Q: The target is a bacterial phosphotransferase: MNKQGALKQEGKIIVHVDPDIADLIPGFLENRRKDTKTMGEAVIQGDFETIQILGHSMKGAGGSYGFDAITDIGKSLEQAAMAKDSGGIKQMVQELSAYLDRVEVVYK
The starting binder is a nanobody: QLQLVESGGGLVQAGGSMRLSCAASGTISGYLMGWHRQAPGKQRELVAKIYKSYTGYDDSVKGRFTISRDNTKNTVYLQMNSLKVEDTAVYYCAADNGSGNDRFYWGQGTQVTVSS
How does it sit?

A: Every structure and binding outcome here is a computer prediction, with nothing measured. Numbering runs sequentially along each chain, without an antibody scheme.

The nanobody covers a mostly helical surface. Its CDR2 residues Tyr51, Lys52 and Tyr54 meet the target between Asp18 and Leu24. Its Leu32, His36, Lys49 and Asp96 gather around target Ser64 and Tyr65, while its Phe104 and Trp106 lie against the helix around target Gly60. This design is the first template, meaning the best so far, from which each mutant is made and against which it is judged.

Q: What about leucine 32 to isoleucine with glycine 98 to serine?

A: Leu32, in CDR1, rests against target Ser64 and Tyr65; Gly98, in CDR3, grazes target Leu24, Gly27, Phe28, Asn31 and Tyr65. Predicted affinity is about unchanged, so the template stays. The pose shifts: Ile32 meets target Leu24 and Tyr65, and Ser98 engages target Phe28, Asn31 and Tyr65, but binder Asp96 trades target Tyr65 for Ser64. Gains and losses may cancel.

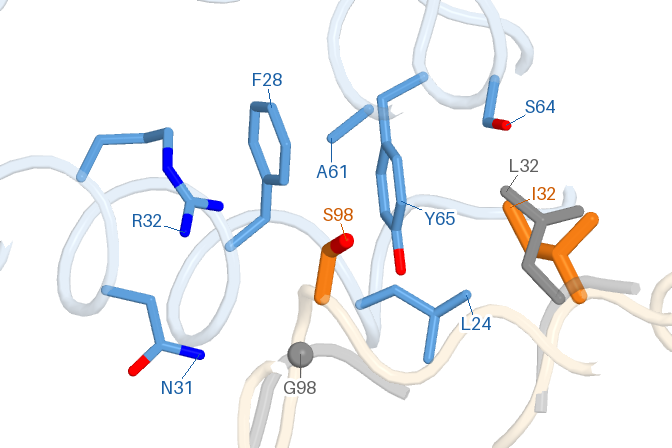
Leucine 32 to isoleucine and glycine 98 to serine, with old side chains gray, new ones orange, and target residues including Phe28 and Tyr65 blue. Only one of the repeated predictions is pictured each time, with dashes for its possible hydrogen bonds; a bond that most other predictions lack is treated as absent in the text.

Q: And arginine 103 to asparagine?

A: Arg103, in CDR3, has no lasting partner on the target. The predicted effect is neutral. Asparagine finds none either, which probably explains the indifference.

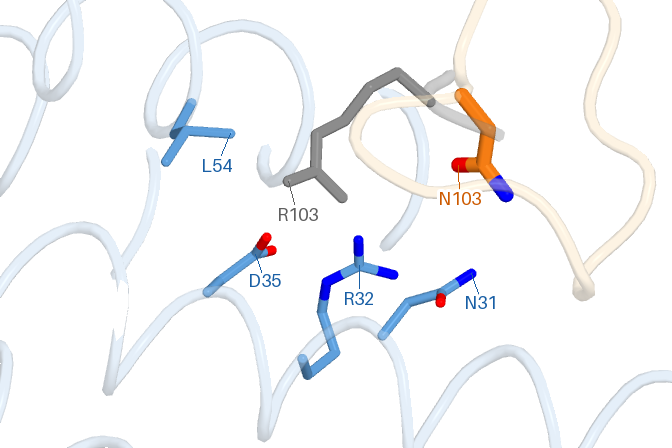
Arginine 103 to asparagine, with target Arg32 and Asp35.

Q: Tyrosine 51 to phenylalanine with tyrosine 54 to asparagine?

A: Tyr51 lies against target Ile21, Asp23 and Leu24 and hydrogen-bonds to that aspartate; Tyr54 covers target Asp18, Asp20 and Ile21. The mutant is predicted to bind far worse. Phe51 keeps the packing but lacks the bonding hydroxyl, and Asn54 reaches only target Asp20. Either loss could be responsible.

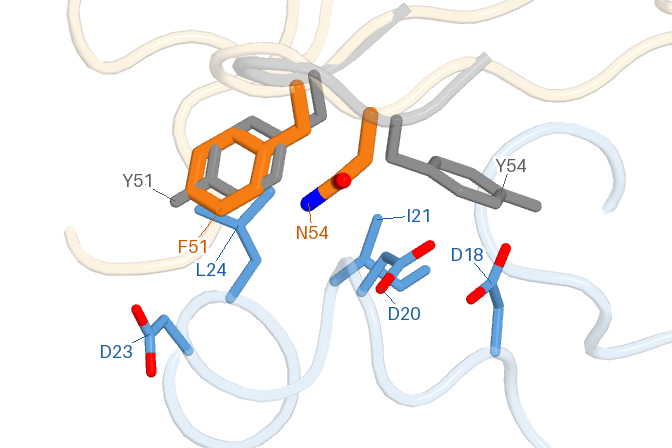
Tyrosine 51 to phenylalanine and tyrosine 54 to asparagine, with target Asp20 and Asp23.

Q: How about asparagine 97 to tryptophan plus asparagine 101 to glutamate?

A: In CDR3, Asn97 brushes target Leu24 and Tyr65, and Asn101 brushes target Lys34. Predicted affinity falls steeply. No reliable arrangement of the complex emerges, so contacts cannot say which mutation is responsible.

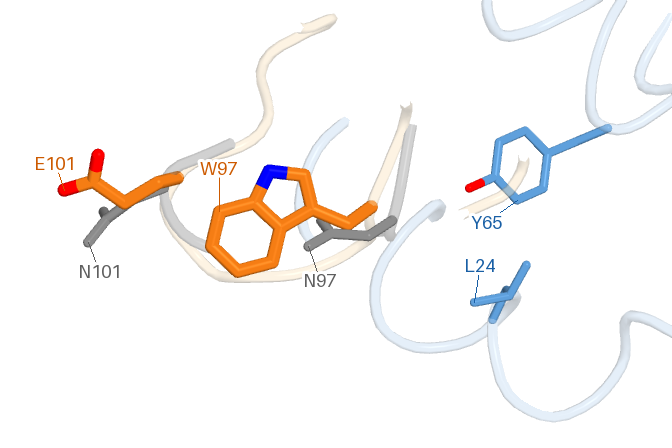
Asparagine 97 to tryptophan and asparagine 101 to glutamate, with target Leu24 and Tyr65.

Q: What does tyrosine 51 to valine do?

A: It removes the ring lying over target Ile21, Asp23 and Leu24. This is predicted to destabilize the complex greatly, leaving the nanobody's placement uncertain. Valine is probably too short to span that patch, and its side chain cannot hydrogen-bond.

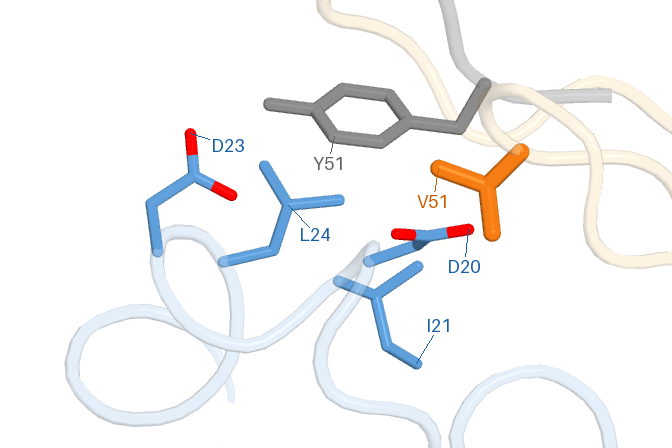
Tyrosine 51 to valine, with target Ile21, Asp23 and Leu24.

Q: Glycine 30 to aspartate with phenylalanine 104 to methionine?

A: Gly30, in CDR1, skims target Leu24; Phe104, in CDR3, covers target Ser57, Gly60 and Ala61. This mutant is expected to be a weaker binder. Asp30 stays peripheral, Met104 loses target Ser57, and binder Asp96 loses its hydrogen bond. A flat ring may suit these small target residues better, though neither mutation is tested alone.

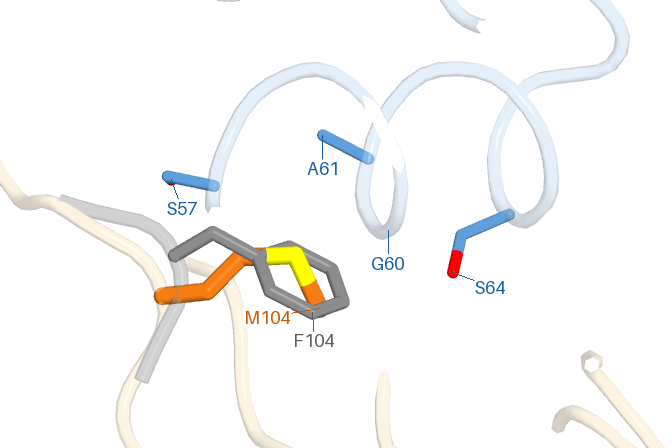
Phenylalanine 104 to methionine, with target Ser57, Gly60 and Ala61.

Q: And leucine 32 to glutamine?

A: Leu32 sits against target Ser64 and Tyr65. The predicted effect is strongly negative, with no trustworthy pose. Since isoleucine is tolerated in a double mutant, this spot probably prefers a hydrophobic side chain to a polar amide.

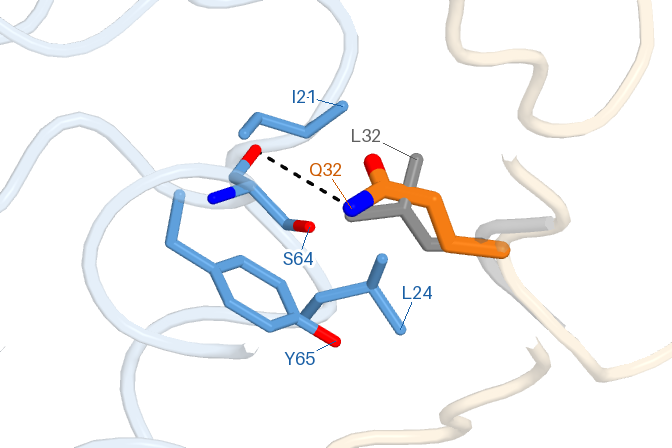
Leucine 32 to glutamine, with target Ser64 and Tyr65.

Q: What happens with lysine 49 to glutamine?

A: Lys49, in CDR2, hydrogen-bonds to the backbone of target Ser64. The mutant is predicted to bind about equally well and is not kept. Glutamine preserves that bond, suggesting that a hydrogen-bond donor matters more here than a charge.

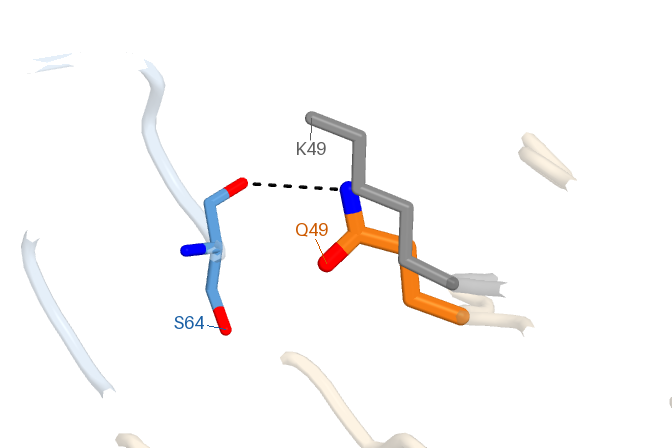
Lysine 49 to glutamine, with target Ser64.

Q: Phenylalanine 104 to leucine?

A: The ring rests on target Ser57, Gly60 and Ala61. Predicted affinity falls sharply. Leu104 makes no persistent contact, so hydrophobicity alone seems insufficient. Its branched shape may fit poorly on the flat surface that a glycine leaves in a helix.

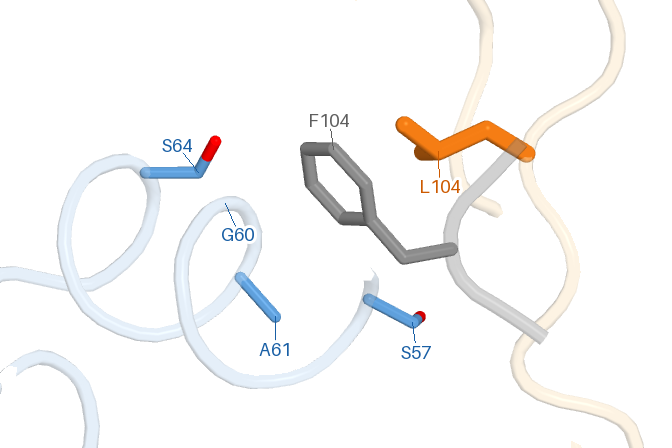
Phenylalanine 104 to leucine, with target Ser57, Gly60 and Ala61.

Q: What about aspartate 96 to methionine?

A: Asp96, in CDR3, leans on target Tyr65 and hydrogen-bonds to it. The mutant is expected to be a much weaker binder. Met96 touches target Ala61 and Tyr65 without the bond, possibly crowding the site while depriving the tyrosine hydroxyl of a partner.

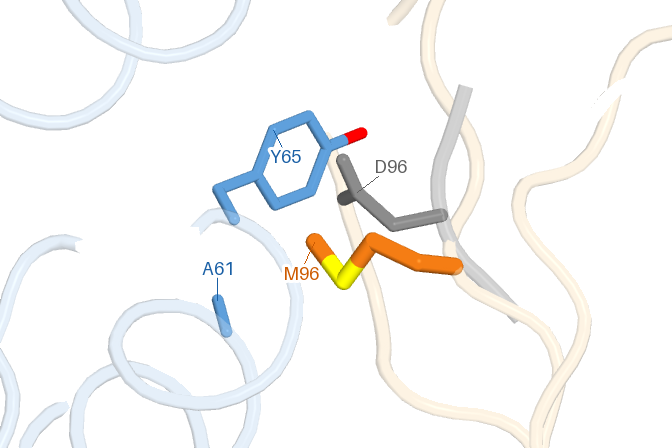
Aspartate 96 to methionine, with target Ala61 and Tyr65.

Q: Tyrosine 51 to isoleucine together with aspartate 96 to lysine?

A: The original residues hydrogen-bond to target Asp23 and Tyr65, respectively. The pair is predicted to destabilize the complex severely, and its geometry is unresolved. Losing the ring or reversing the charge could each contribute.

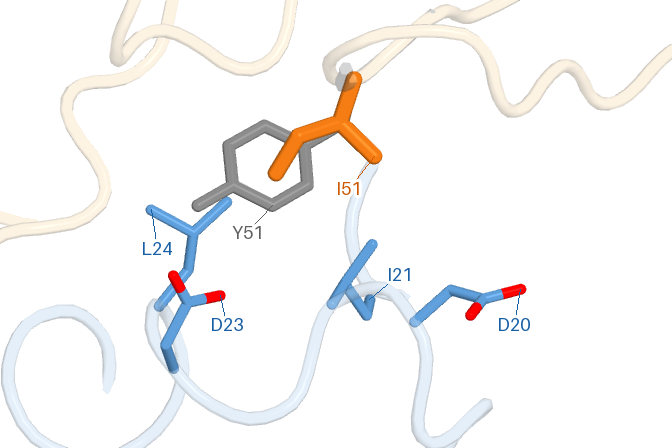
Tyrosine 51 to isoleucine, laid onto the template's pose, with target Asp23 and Leu24.

Q: How about arginine 103 to methionine with phenylalanine 104 to histidine?

A: Arg103 holds nothing consistently, while Phe104 spans target Ser57, Gly60 and Ala61. The predicted effect is large and negative. Met103 remains unengaged, and His104 retains only target Ser57. The smaller, more polar ring seems the likelier cause, although this mutant does not separate the two mutations.

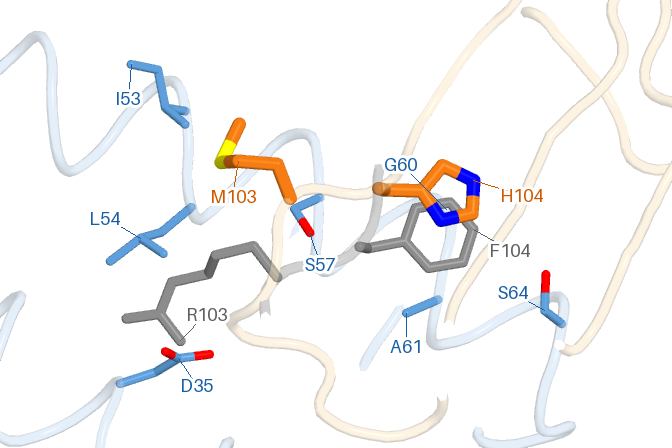
Arginine 103 to methionine and phenylalanine 104 to histidine, with target Ser57, Gly60 and Ala61.

Q: And tyrosine 51 to isoleucine alone?

A: Here only the residue facing target Ile21, Asp23 and Leu24 changes. This mutant is predicted to bind far worse, without a dependable pose. The mutation is thus damaging by itself, probably because isoleucine replaces neither ring nor hydroxyl. Its earlier pairing therefore says little about lysine at binder position 96.

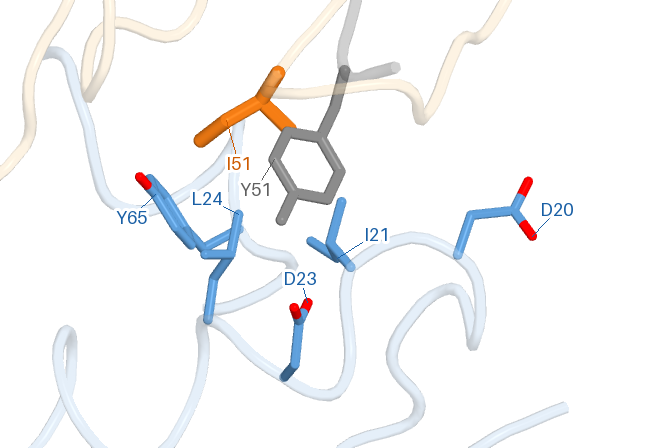
Tyrosine 51 to isoleucine, with target Ile21, Asp23 and Leu24.

Q: What about tyrosine 51 to asparagine?

A: A small amide replaces the side chain that bonds to target Asp23 and covers target Ile21 and Leu24. Predicted affinity falls a long way, and where the nanobody settles is unclear. Asparagine can donate a hydrogen bond, but it likely lacks the reach and packing surface of tyrosine.

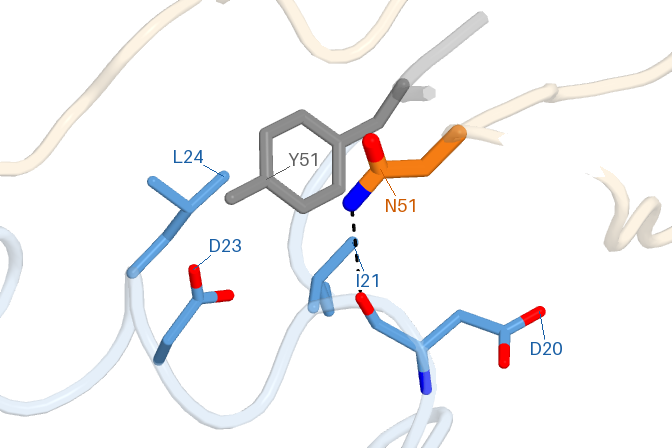
Tyrosine 51 to asparagine, with target Ile21, Asp23 and Leu24.

Q: Tyrosine 51 to glutamate with aspartate 96 to phenylalanine?

A: These replace the hydrogen-bond partners of target Asp23 and Tyr65. The result is expected to be a far weaker binder, with a structure too uncertain for reading contacts. Glutamate may be repelled by the nearby target aspartates, and phenylalanine may be too bulky for the space an aspartate filled.

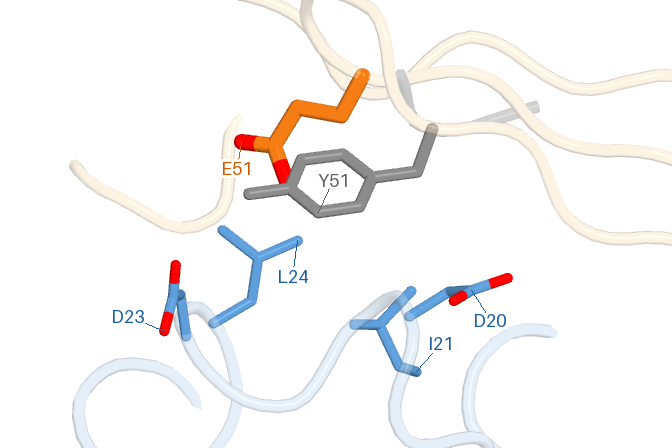
Tyrosine 51 to glutamate, with target Asp20 and Asp23.

Q: And lysine 52 to asparagine plus aspartate 96 to valine?

A: Lys52 forms a salt bridge with target Asp23, and binder Asp96 bonds to target Tyr65. The mutant is predicted to bind worse. Asn52 has no stable contact, while Val96 still touches target Tyr65 but cannot bond to it. Two polar interactions disappear together, and either could account for the decline.

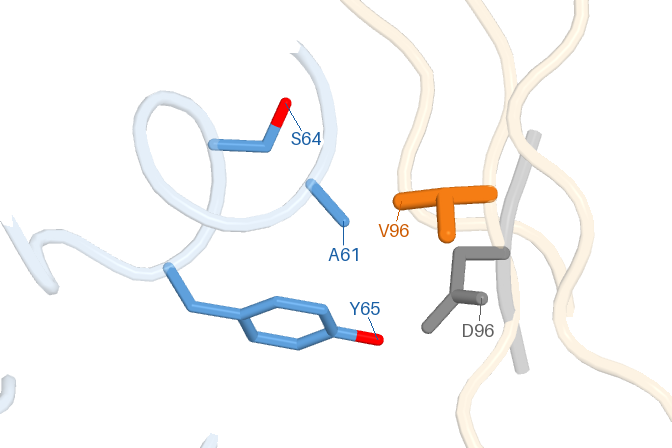
Aspartate 96 to valine, with target Ala61, Ser64 and Tyr65.

Q: What happens with tyrosine 54 to isoleucine and aspartate 96 to asparagine?

A: Tyr54 lies along the target loop carrying Asp18, Asp20 and Ile21; binder Asp96 pairs with target Tyr65. Together the mutations are predicted to destabilize the complex substantially. No convincing pose is available to explain why, but losing the broad ring or the negative charge could matter.

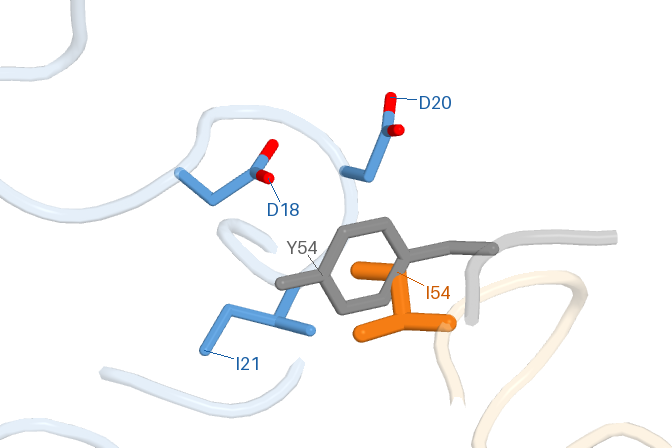
Tyrosine 54 to isoleucine, with target Asp18, Asp20 and Ile21.

Q: How about glycine 100 to tyrosine?

A: Gly100, in CDR3, only skims target Asn31 and Lys34. Predicted affinity rises, and this mutant becomes the template. Tyr100 itself makes no lasting contact, though binder Leu46 now meets target Ser64. The contacts do not clearly explain the gain; replacing a flexible glycine might steady the loop.

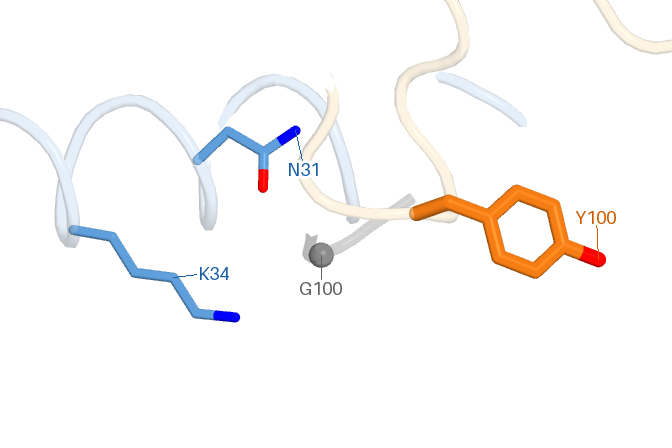
Glycine 100 to tyrosine, with target Asn31 and Lys34.

Q: And glycine 98 to proline with asparagine 101 to tyrosine?

A: In the template carrying Tyr100, Gly98 lightly touches target Leu24, Gly27, Phe28, Asn31 and Tyr65, while binder Asn101 grazes target Asn31 and Lys34. The mutant is predicted to bind better, and both mutations are kept.

Pro98 nestles against target Leu24, Gly27, Phe28 and Tyr65. Binder Tyr101 lies on target Asn31 and Lys34 and hydrogen-bonds to target Asp35 and Thr38. The backbones of binder Pro98 and Tyr100 both bond to target Asn31, while the contact made by binder Leu46 disappears. Proline probably fills a hydrophobic hollow and stiffens the loop, and tyrosine seems to reach polar partners too distant for asparagine. Their separate contributions are unknown.

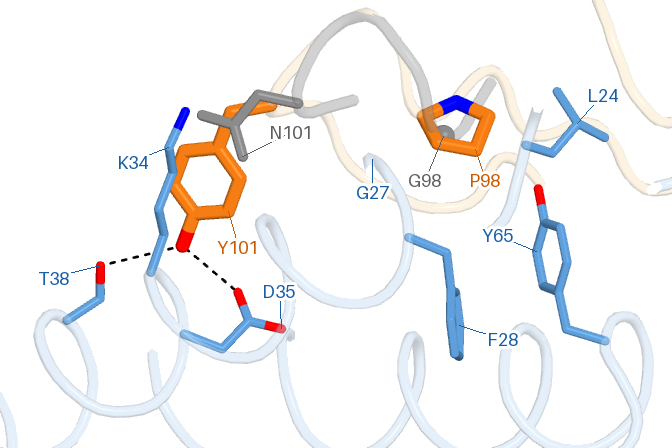
Glycine 98 to proline and asparagine 101 to tyrosine, with target Phe28, Lys34, Asp35 and Thr38.

Q: Which design is best overall?

A: The one combining glycine 98 to proline, glycine 100 to tyrosine and asparagine 101 to tyrosine. It is predicted to bind far better than the starting nanobody, with a confidently modelled interface.

Its sequence is: QLQLVESGGGLVQAGGSMRLSCAASGTISGYLMGWHRQAPGKQRELVAKIYKSYTGYDDSVKGRFTISRDNTKNTVYLQMNSLKVEDTAVYYCAADNPSYYDRFYWGQGTQVTVSS

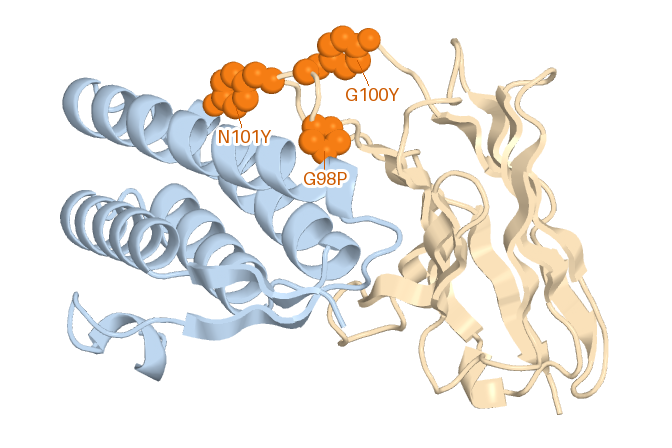
The whole final complex, with the target pale blue, the binder pale orange, and side chains that differ from the start as orange spheres.

Q: What does this target want from a binder?

A: The predictions favor keeping four binder residues whose single replacements are costly: Tyr51, offering a ring and hydroxyl around target Asp23; hydrophobic Leu32 and short, hydrogen-bond-accepting Asp96 beside target Tyr65; and Phe104, lying over target Gly60. Binder Lys52 and Tyr54 also appear to suit the target's acidic stretch, though that evidence comes only from double mutants. Binder position 49 accepts another hydrogen-bond donor, and 103 tolerates asparagine.

The predicted gains lie where CDR3 starts with only glancing contact, and come from tyrosine at 100 followed by proline at 98 together with tyrosine at 101. The predictions argue against smaller, nonaromatic side chains at binder positions 51 and 104, a polar amide at 32, and hydrophobic replacements at 96 that give up the bond to target Tyr65.